Q: The target is a DUF3347 domain-containing protein from Leptospira ryugenii.

Target sequence: MVERLFLENEKVHELLLKDPTKAHLTTIKQILNEASKSENSNFKIWAEQSSQFFLENPKGEDDLYQKLSDFSLKLLELKKISQYQGKYNKFYCPMVDKYWVSQDTVVRNPYAEDMRDCGELLTE

Starting nanobody, numbered sequentially rather than by an antibody scheme: QVQLQESGGGLVQAGGSLRLSCAVSGITVSTNNMYWYRQAPGKQRELVAIILKSGRAGYADSAKGRFTISRDNTKNTVYLQMDNLKPEDTAVYYCNALLGEVEYWGQGTQVTVSS

Predicted starting complex, target first:
């Protein structure tokens, strides 16, 4: 479940970099629905909180990017809750004021089409 | 120890120019992104300009065409050249860097633009 969420989040990230019109949240939402039925109360609570970002369809590009930014921070919380050992890095760009996570160590900003190299690696 | 120290602020008439400096120690300006922010009285701190470690610059809309961020790697110093200054540019200007999750800020330099 945890690894699937990180992998699907990276797929959305890659689509935003290459073809934003094909980026979609369907698989992420499906996994969150499965997690909300978990017998583990920490995962259930986490999934319920995270699903709130996606209750409504995004109201444009900036709203989508803000929801994905918020979800990236929730993924890092899930990593701690589950003690998942996958290597993921936290990034932030002050120009867009948004966060993302990636296995990559190179900055590739999914939110700044004109400045893909804007970002700070915040975690080790 | 990372330290940032701004200088070059002052009082200037509208239409005038100032050049701000940020002396940096503890990190290398050519291998880190560097930022200029400003904060006017009663307002939130806002990004003005960014210079990436690659040397590429970016600007907030309010600064485009009037401000230029640059650096001198031999002096480990970042600059903000501000031209055609307007009263709404009046603020305390801050140099900033991020190292991991730690934010480093200078003490700021006051820029006051009179009409």
């Amino acid at each position: 479940m945890v690894e699937r969420l990180f992998l699907e989040n990276e797929k959305v990230h890659e689509l935003l970099l290459k073809d934003p019109t094909k980026a979609h949240l369907t698989t992420i939402k499906q996994i969150l629905n499965e997690a909300s039925k978990s017998e583990n109360s920490n995962f259930k609570i986490w999934a319920e909180q995270s699903s709130q970002f996606f209750l409504e369809n995004p109201k444009g590009e900036d709203d989508l990017y803000q929801k994905l930014s918020d979800f990236s921070l929730k993924l890092l919380e899930l990593k701690k809750i589950s003690q998942y050992q996958g290597k993921y890095n936290k990034f932030y760009c002050p120009m867009v004021d948004k966060y993302w996570v990636s296995q990559d160590t190179v900055v590739r900003n999914p939110y700044a089409e004109d400045m893909r190299d804007c970002g700070e690696l915040l975690t080790e | 120890q990372v330290q940032l120290q701004e200088s070059g602020g002052g009082l200037v008439q509208a239409g005038g120019s100032l050049r701000l400096s940020c002396a940096v120690s503890g990190i290398t300006v050519s291998t880190n992104n560097m930022y200029w922010y400003r904060q006017a009285p009663g307002k939130q701190r806002e990004l003005v300009a960014i210079i990436l470690k690659s040397g590429r610059a970016g600007y907030a809309d309010s600064a485009k065409g009037r401000f230029t961020i640059s650096r001198d790697n031999t002096k480990n110093t970042v600059y903000l050249q501000m031209d055609n200054l307007k009263p709404e540019d009046t603020a305390v200007y801050y140099c900033n860097a991020l190292l991991g999750e730690v934010e480093y800020w200078g003490q700021g330099t006051q820029v006051t633009v009179s009409s």

A: All structures and outcomes here are computed predictions, unverified by measurement.

Q: The first step is L98F, in the binder's CDR3, where leucine rests against target E120. Would it be a step backward?

A: No, a predicted step forward, and it becomes the baseline. Phenylalanine keeps that contact and reaches target L122, although binder N33 stops packing against E120. The larger ring probably buries more nonpolar surface.

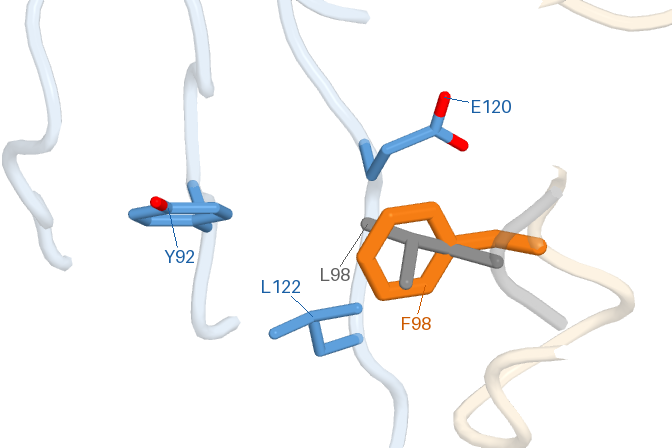
L98F beside target Y92, E120 and L122, with the old side chain gray, the new one orange and target residues blue. Each close-up shows one of several predicted models, with close polar atoms joined by dashes; the discussion ignores those that don't recur across predictions.

Q: In CDR2, binder R56 hydrogen-bonds to target D114's backbone, lies against M115 and forms a salt bridge with D117. Does R56G strengthen the hold?

A: No, predicted binding gets far weaker, with no reliable pose. Glycine has no side chain for those contacts and may also loosen the loop.

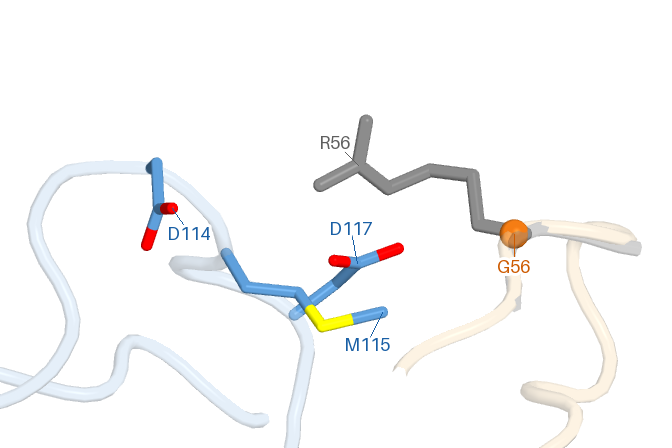
R56G overlaid on the baseline pose, with target D114, M115 and D117.

Q: Binder Y35, in CDR1, contacts target P94 and hydrogen-bonds to E120. In CDR2, S54 hydrogen-bonds to target D117, and G58 grazes M95 and M115. Does combining Y35R, S54T and G58D enhance binding?

A: No, it greatly reduces predicted binding. The binder's placement becomes uncertain, and no single mutation can be blamed.

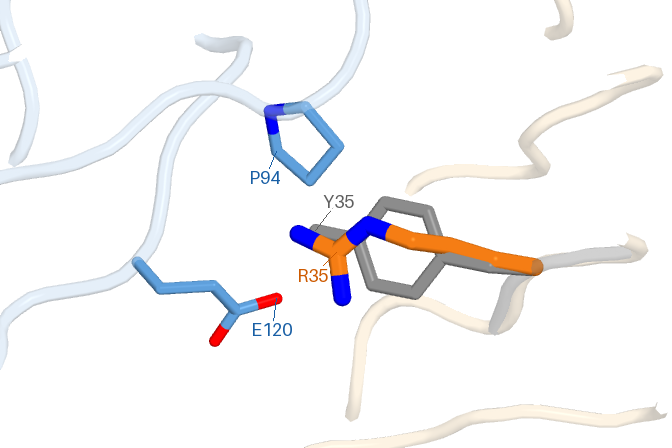
Y35R overlaid on the baseline pose, with target P94 and E120.

Q: Back at the arginine contacting target D114, M115 and D117, is R56K a help, a hindrance or neither?

A: Neither, really, in the prediction, so arginine stays. Lysine keeps the M115 contact but loses the hydrogen bond and salt bridge. Binder N33 also loses its bond to target G119, while binder E101 gains contact with target L121. These contacts don't explain why so little changes.

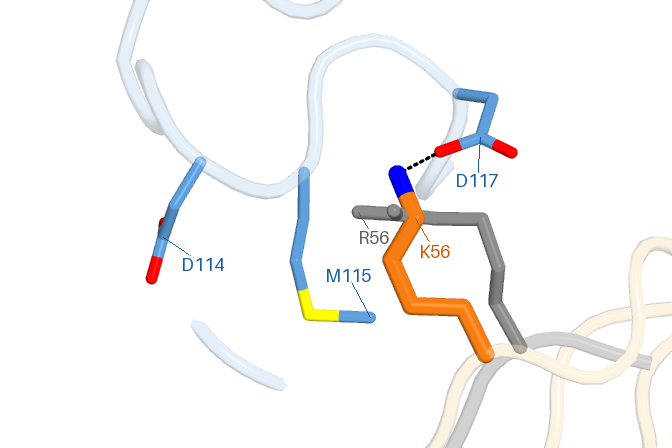
R56K with target D114, M115 and D117.

Q: Binder L52, in CDR2, nestles against target M115, D117 and C118. Would L52K be a setback?

A: Yes, modelled binding worsens sharply, and no dependable pose emerges. Burying a charge here probably costs more than the nearby aspartate repays.

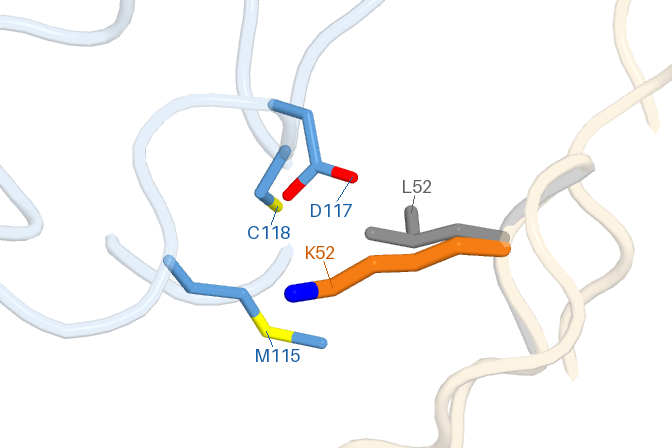
L52K overlaid on the baseline pose, with target M115, D117 and C118.

Q: Binder I50 touches target M95 and M115, sharing M115 with binder L52 and R56. Do I50F, L52M and R56K together strengthen the hold?

A: No, predicted binding gets much weaker. Most contacts survive, though the salt bridge to target D117 goes and binder E101 gains a hydrogen bond to target T123. Since R56K alone is about neutral, crowding at 50 or 52 is plausible, but neither is isolated.

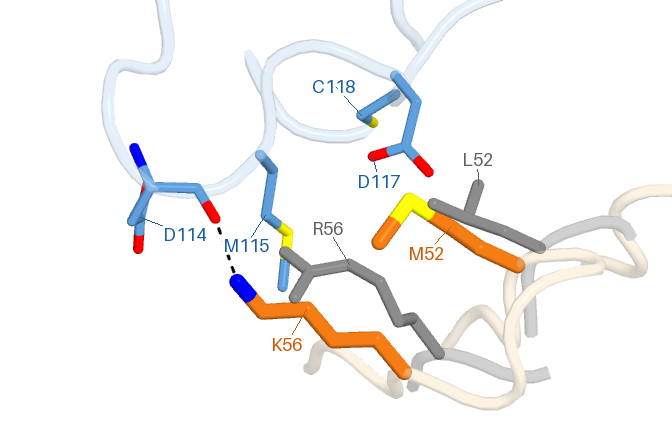
L52M and R56K with target D114, M115, D117 and C118.

Q: Y35E replaces the tyrosine lying against target P94 and E120. Does it enhance binding?

A: No, it sharply reduces computed binding and leaves the pose unresolved. Glutamate removes the ring and probably repels E120.

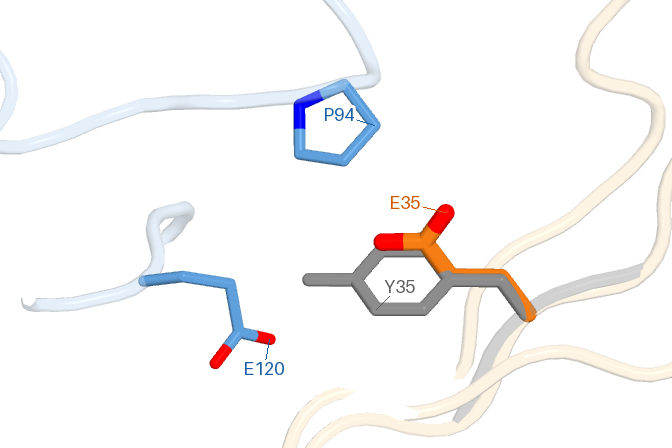
Y35E overlaid on the baseline pose, with target P94 and E120.

Q: What is your verdict on L52N, at the leucine touching target M115, D117 and C118?

A: A major predicted hindrance, with no trustworthy pose. Asparagine is near leucine's size but polar, suggesting that nonpolar character matters here.

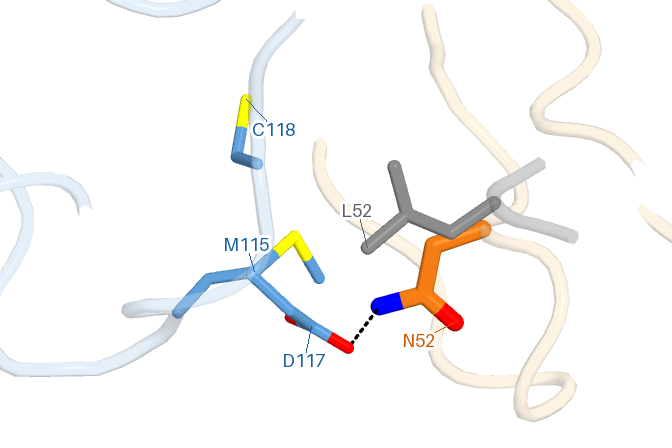
L52N with target M115, D117 and C118.

Q: Would L52P, replacing that same leucine, be a step backward?

A: Yes, expected binding worsens greatly, and the binder has no clear placement. Proline probably covers less of the patch and may distort CDR2.

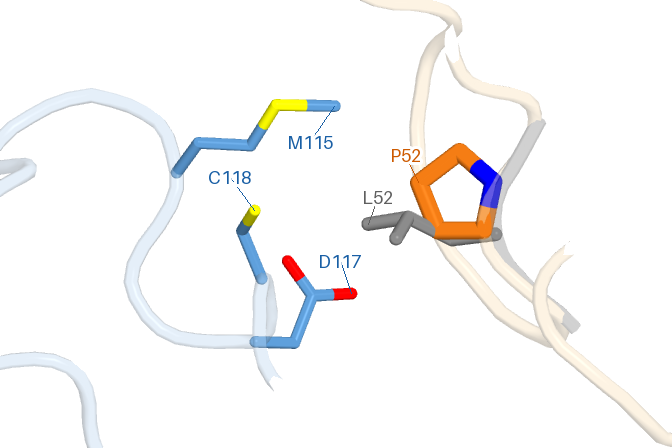
L52P overlaid on the baseline pose, with target M115, D117 and C118.

Q: Given that leucine's contact with target D117, does L52R strengthen the hold?

A: No, predicted binding gets far weaker, and the pose is again uncertain. As with lysine, a long charged chain seems a poor substitute for compact nonpolar packing.

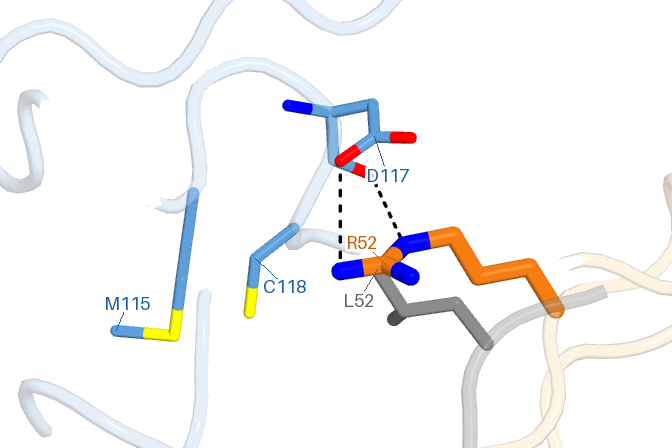
L52R with target M115, D117 and C118.

Q: In the baseline's CDR3, E101 lies along target L122, T123 and E124. Does E101S enhance binding?

A: Yes, it enhances predicted binding and joins L98F in the baseline. Serine still touches L122 and T123, and hydrogen-bonds to T123's backbone and side chain. Removing a negative charge near E124 may also help.

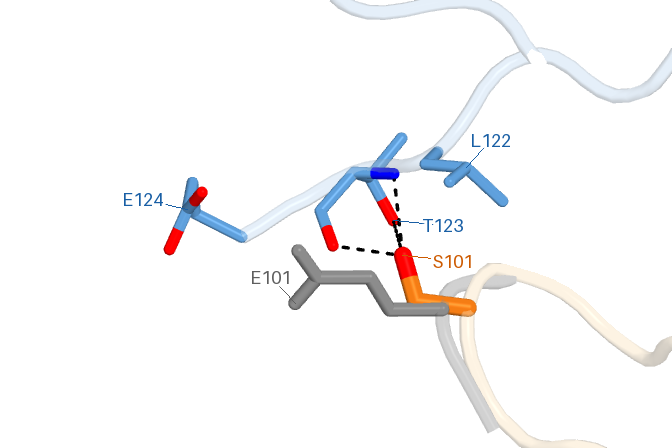
E101S with target L122, T123 and E124.

Q: S54I, Y59L and S101N replace that serine and two CDR2 residues: S54, here just brushing target D117, and Y59, grazing target M95. Help, hindrance or neither?

A: A predicted hindrance. Both CDR2 contacts stay marginal. Asparagine keeps the bond to target T123's backbone but loses the side-chain bond and the L122 contact. That may contribute, though the three effects can't be separated.

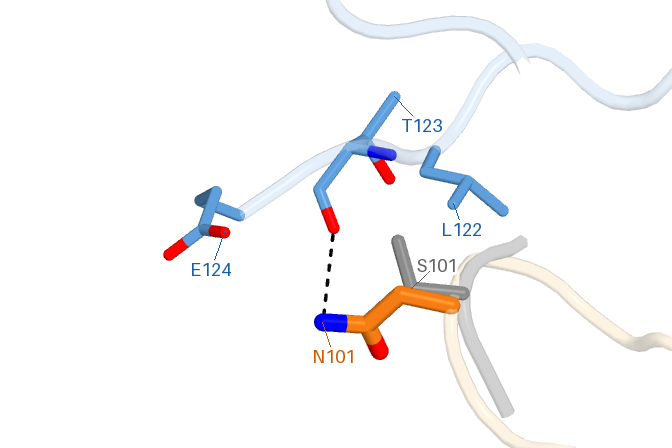
S101N with target L122, T123 and E124.

Q: Binder I50 now touches target M95, R56 engages target D114, M115 and D117, and A57 skims M115. Would I50L, R56K and A57T together be a step backward?

A: No, a predicted step forward, and all three enter the baseline. The contacts are essentially unchanged, with lysine this time keeping both the hydrogen bond and the salt bridge. They don't explain the gain, and no one mutation can take credit.

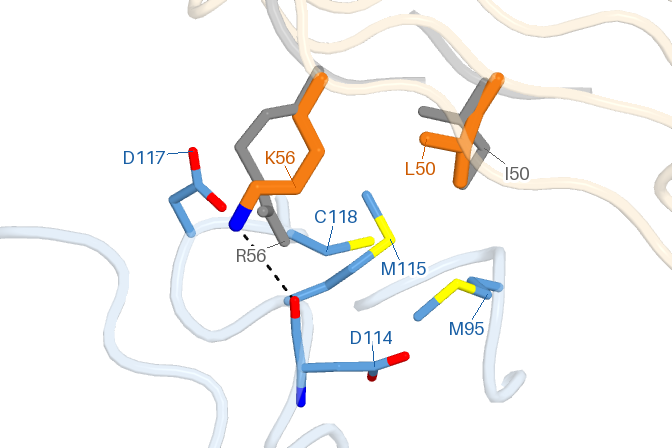
R56K and I50L with target M95, D114, M115, D117 and C118.

Q: Binder Y35 still meets target P94 and E120. Does Y35L strengthen the hold?

A: No, modelled binding gets weaker. Leucine keeps P94 but loses the packing and hydrogen bond with E120, and binder N33 loses its bond to target G119. Nonpolar bulk apparently does only part of tyrosine's job.

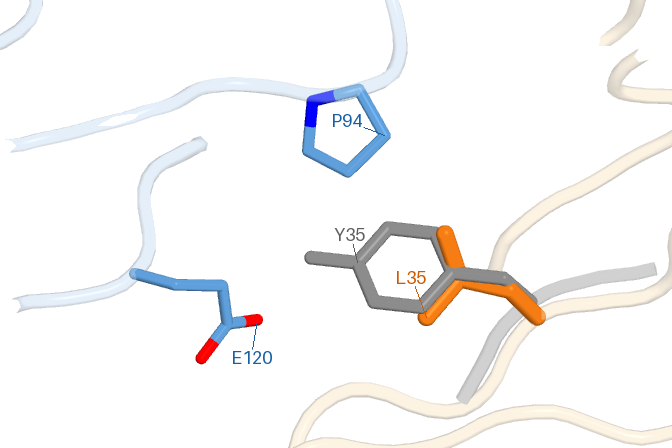
Y35L with target P94 and E120.

Q: Binder F98 sits against target E120 and L122. Does F98W enhance binding?

A: No, predicted binding is about the same, so phenylalanine stays. Tryptophan keeps both contacts and adds target Y92, but the smaller ring may already cover the useful surface.

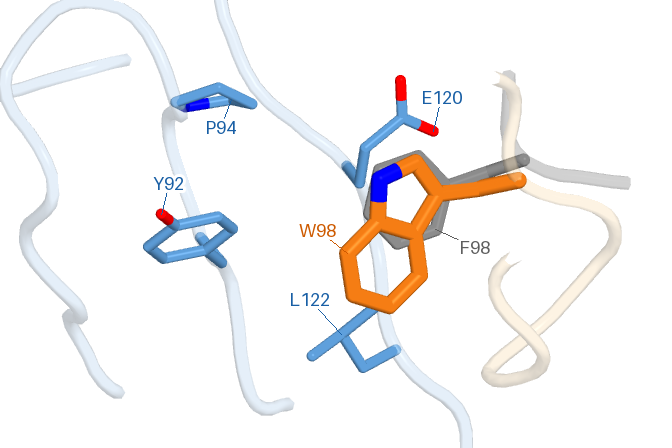
F98W with target Y92, P94, E120 and L122.

Q: In this baseline, binder S54 hydrogen-bonds to target D117. What is your verdict on S54D?

A: A large predicted hindrance. The hydrogen bond gives way to two negative charges close together, which probably repel.

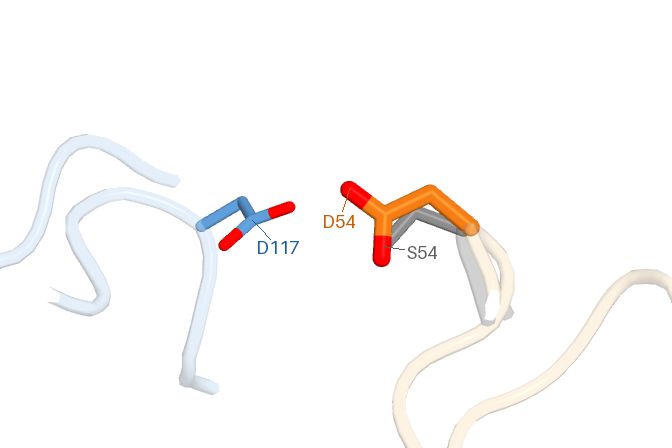
S54D with target D117.

Q: In CDR1, binder N33 hydrogen-bonds to target E120 and G119's backbone, and Y35 meets P94 and E120. Binder L52 covers target M115, D117 and C118. Would N33W, Y35F and L52N together be a setback?

A: Yes, computed binding worsens severely, with no credible pose. L52N alone is very damaging in an earlier baseline, so this says little about the other two.

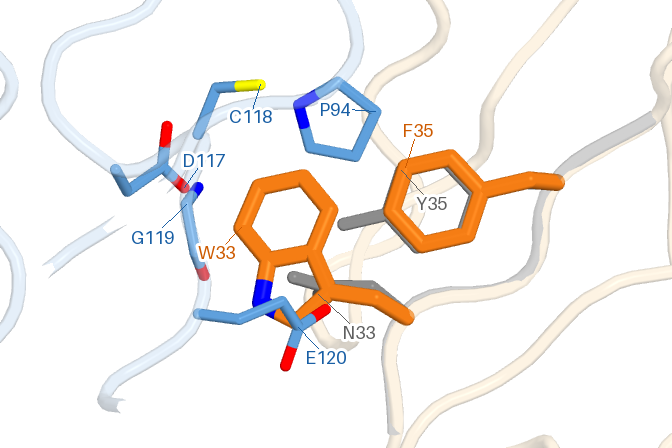
N33W and Y35F overlaid on the baseline pose, with target P94, D117, C118, G119 and E120.

Q: Which design comes out best?

A: The one carrying I50L, R56K, A57T, L98F and E101S. It is predicted to bind far better than the start, with a confidently modelled interface.

Its sequence: QVQLQESGGGLVQAGGSLRLSCAVSGITVSTNNMYWYRQAPGKQRELVALILKSGKTGYADSAKGRFTISRDNTKNTVYLQMDNLKPEDTAVYYCNAFLGSVEYWGQGTQVTVSS

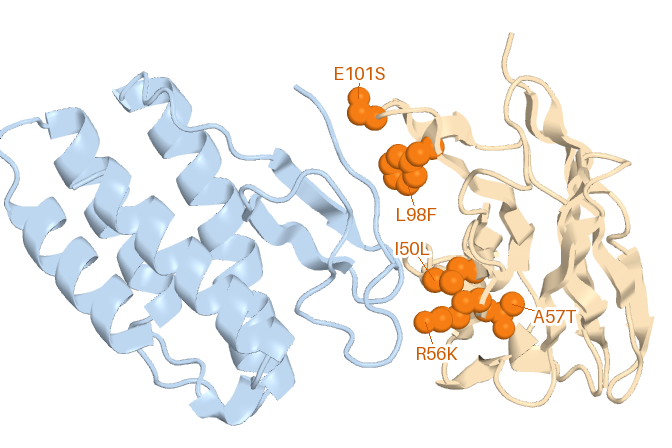
The whole final complex, with the target pale blue, the binder pale orange and side chains that differ from the start as orange spheres.

Q: What does this target want from a binder?

A: The predictions favor nonpolar packing on its loops, edged with polar partners. Binder L47 and L50 cover the target's P94 and M95 patch, while L52 fits against M115, D117 and C118. Charged, polar and proline replacements at 52 all fare far worse.

Around target E120, they favor a tyrosine at binder position 35, offering both a ring and a hydroxyl, alongside hydrogen bonds from N33 and an aromatic at 98 that also reaches target L122. Near target D117, they favor serine at binder position 54 and either arginine or lysine at 56. Serine suits binder position 101, although its hydrogen bonds to target T123 are absent from the final model, leaving only packing.

They argue against stripping away the side chain at 56, and against acidic residues at 35, 54 or 101, each of which faces an acidic residue on the target.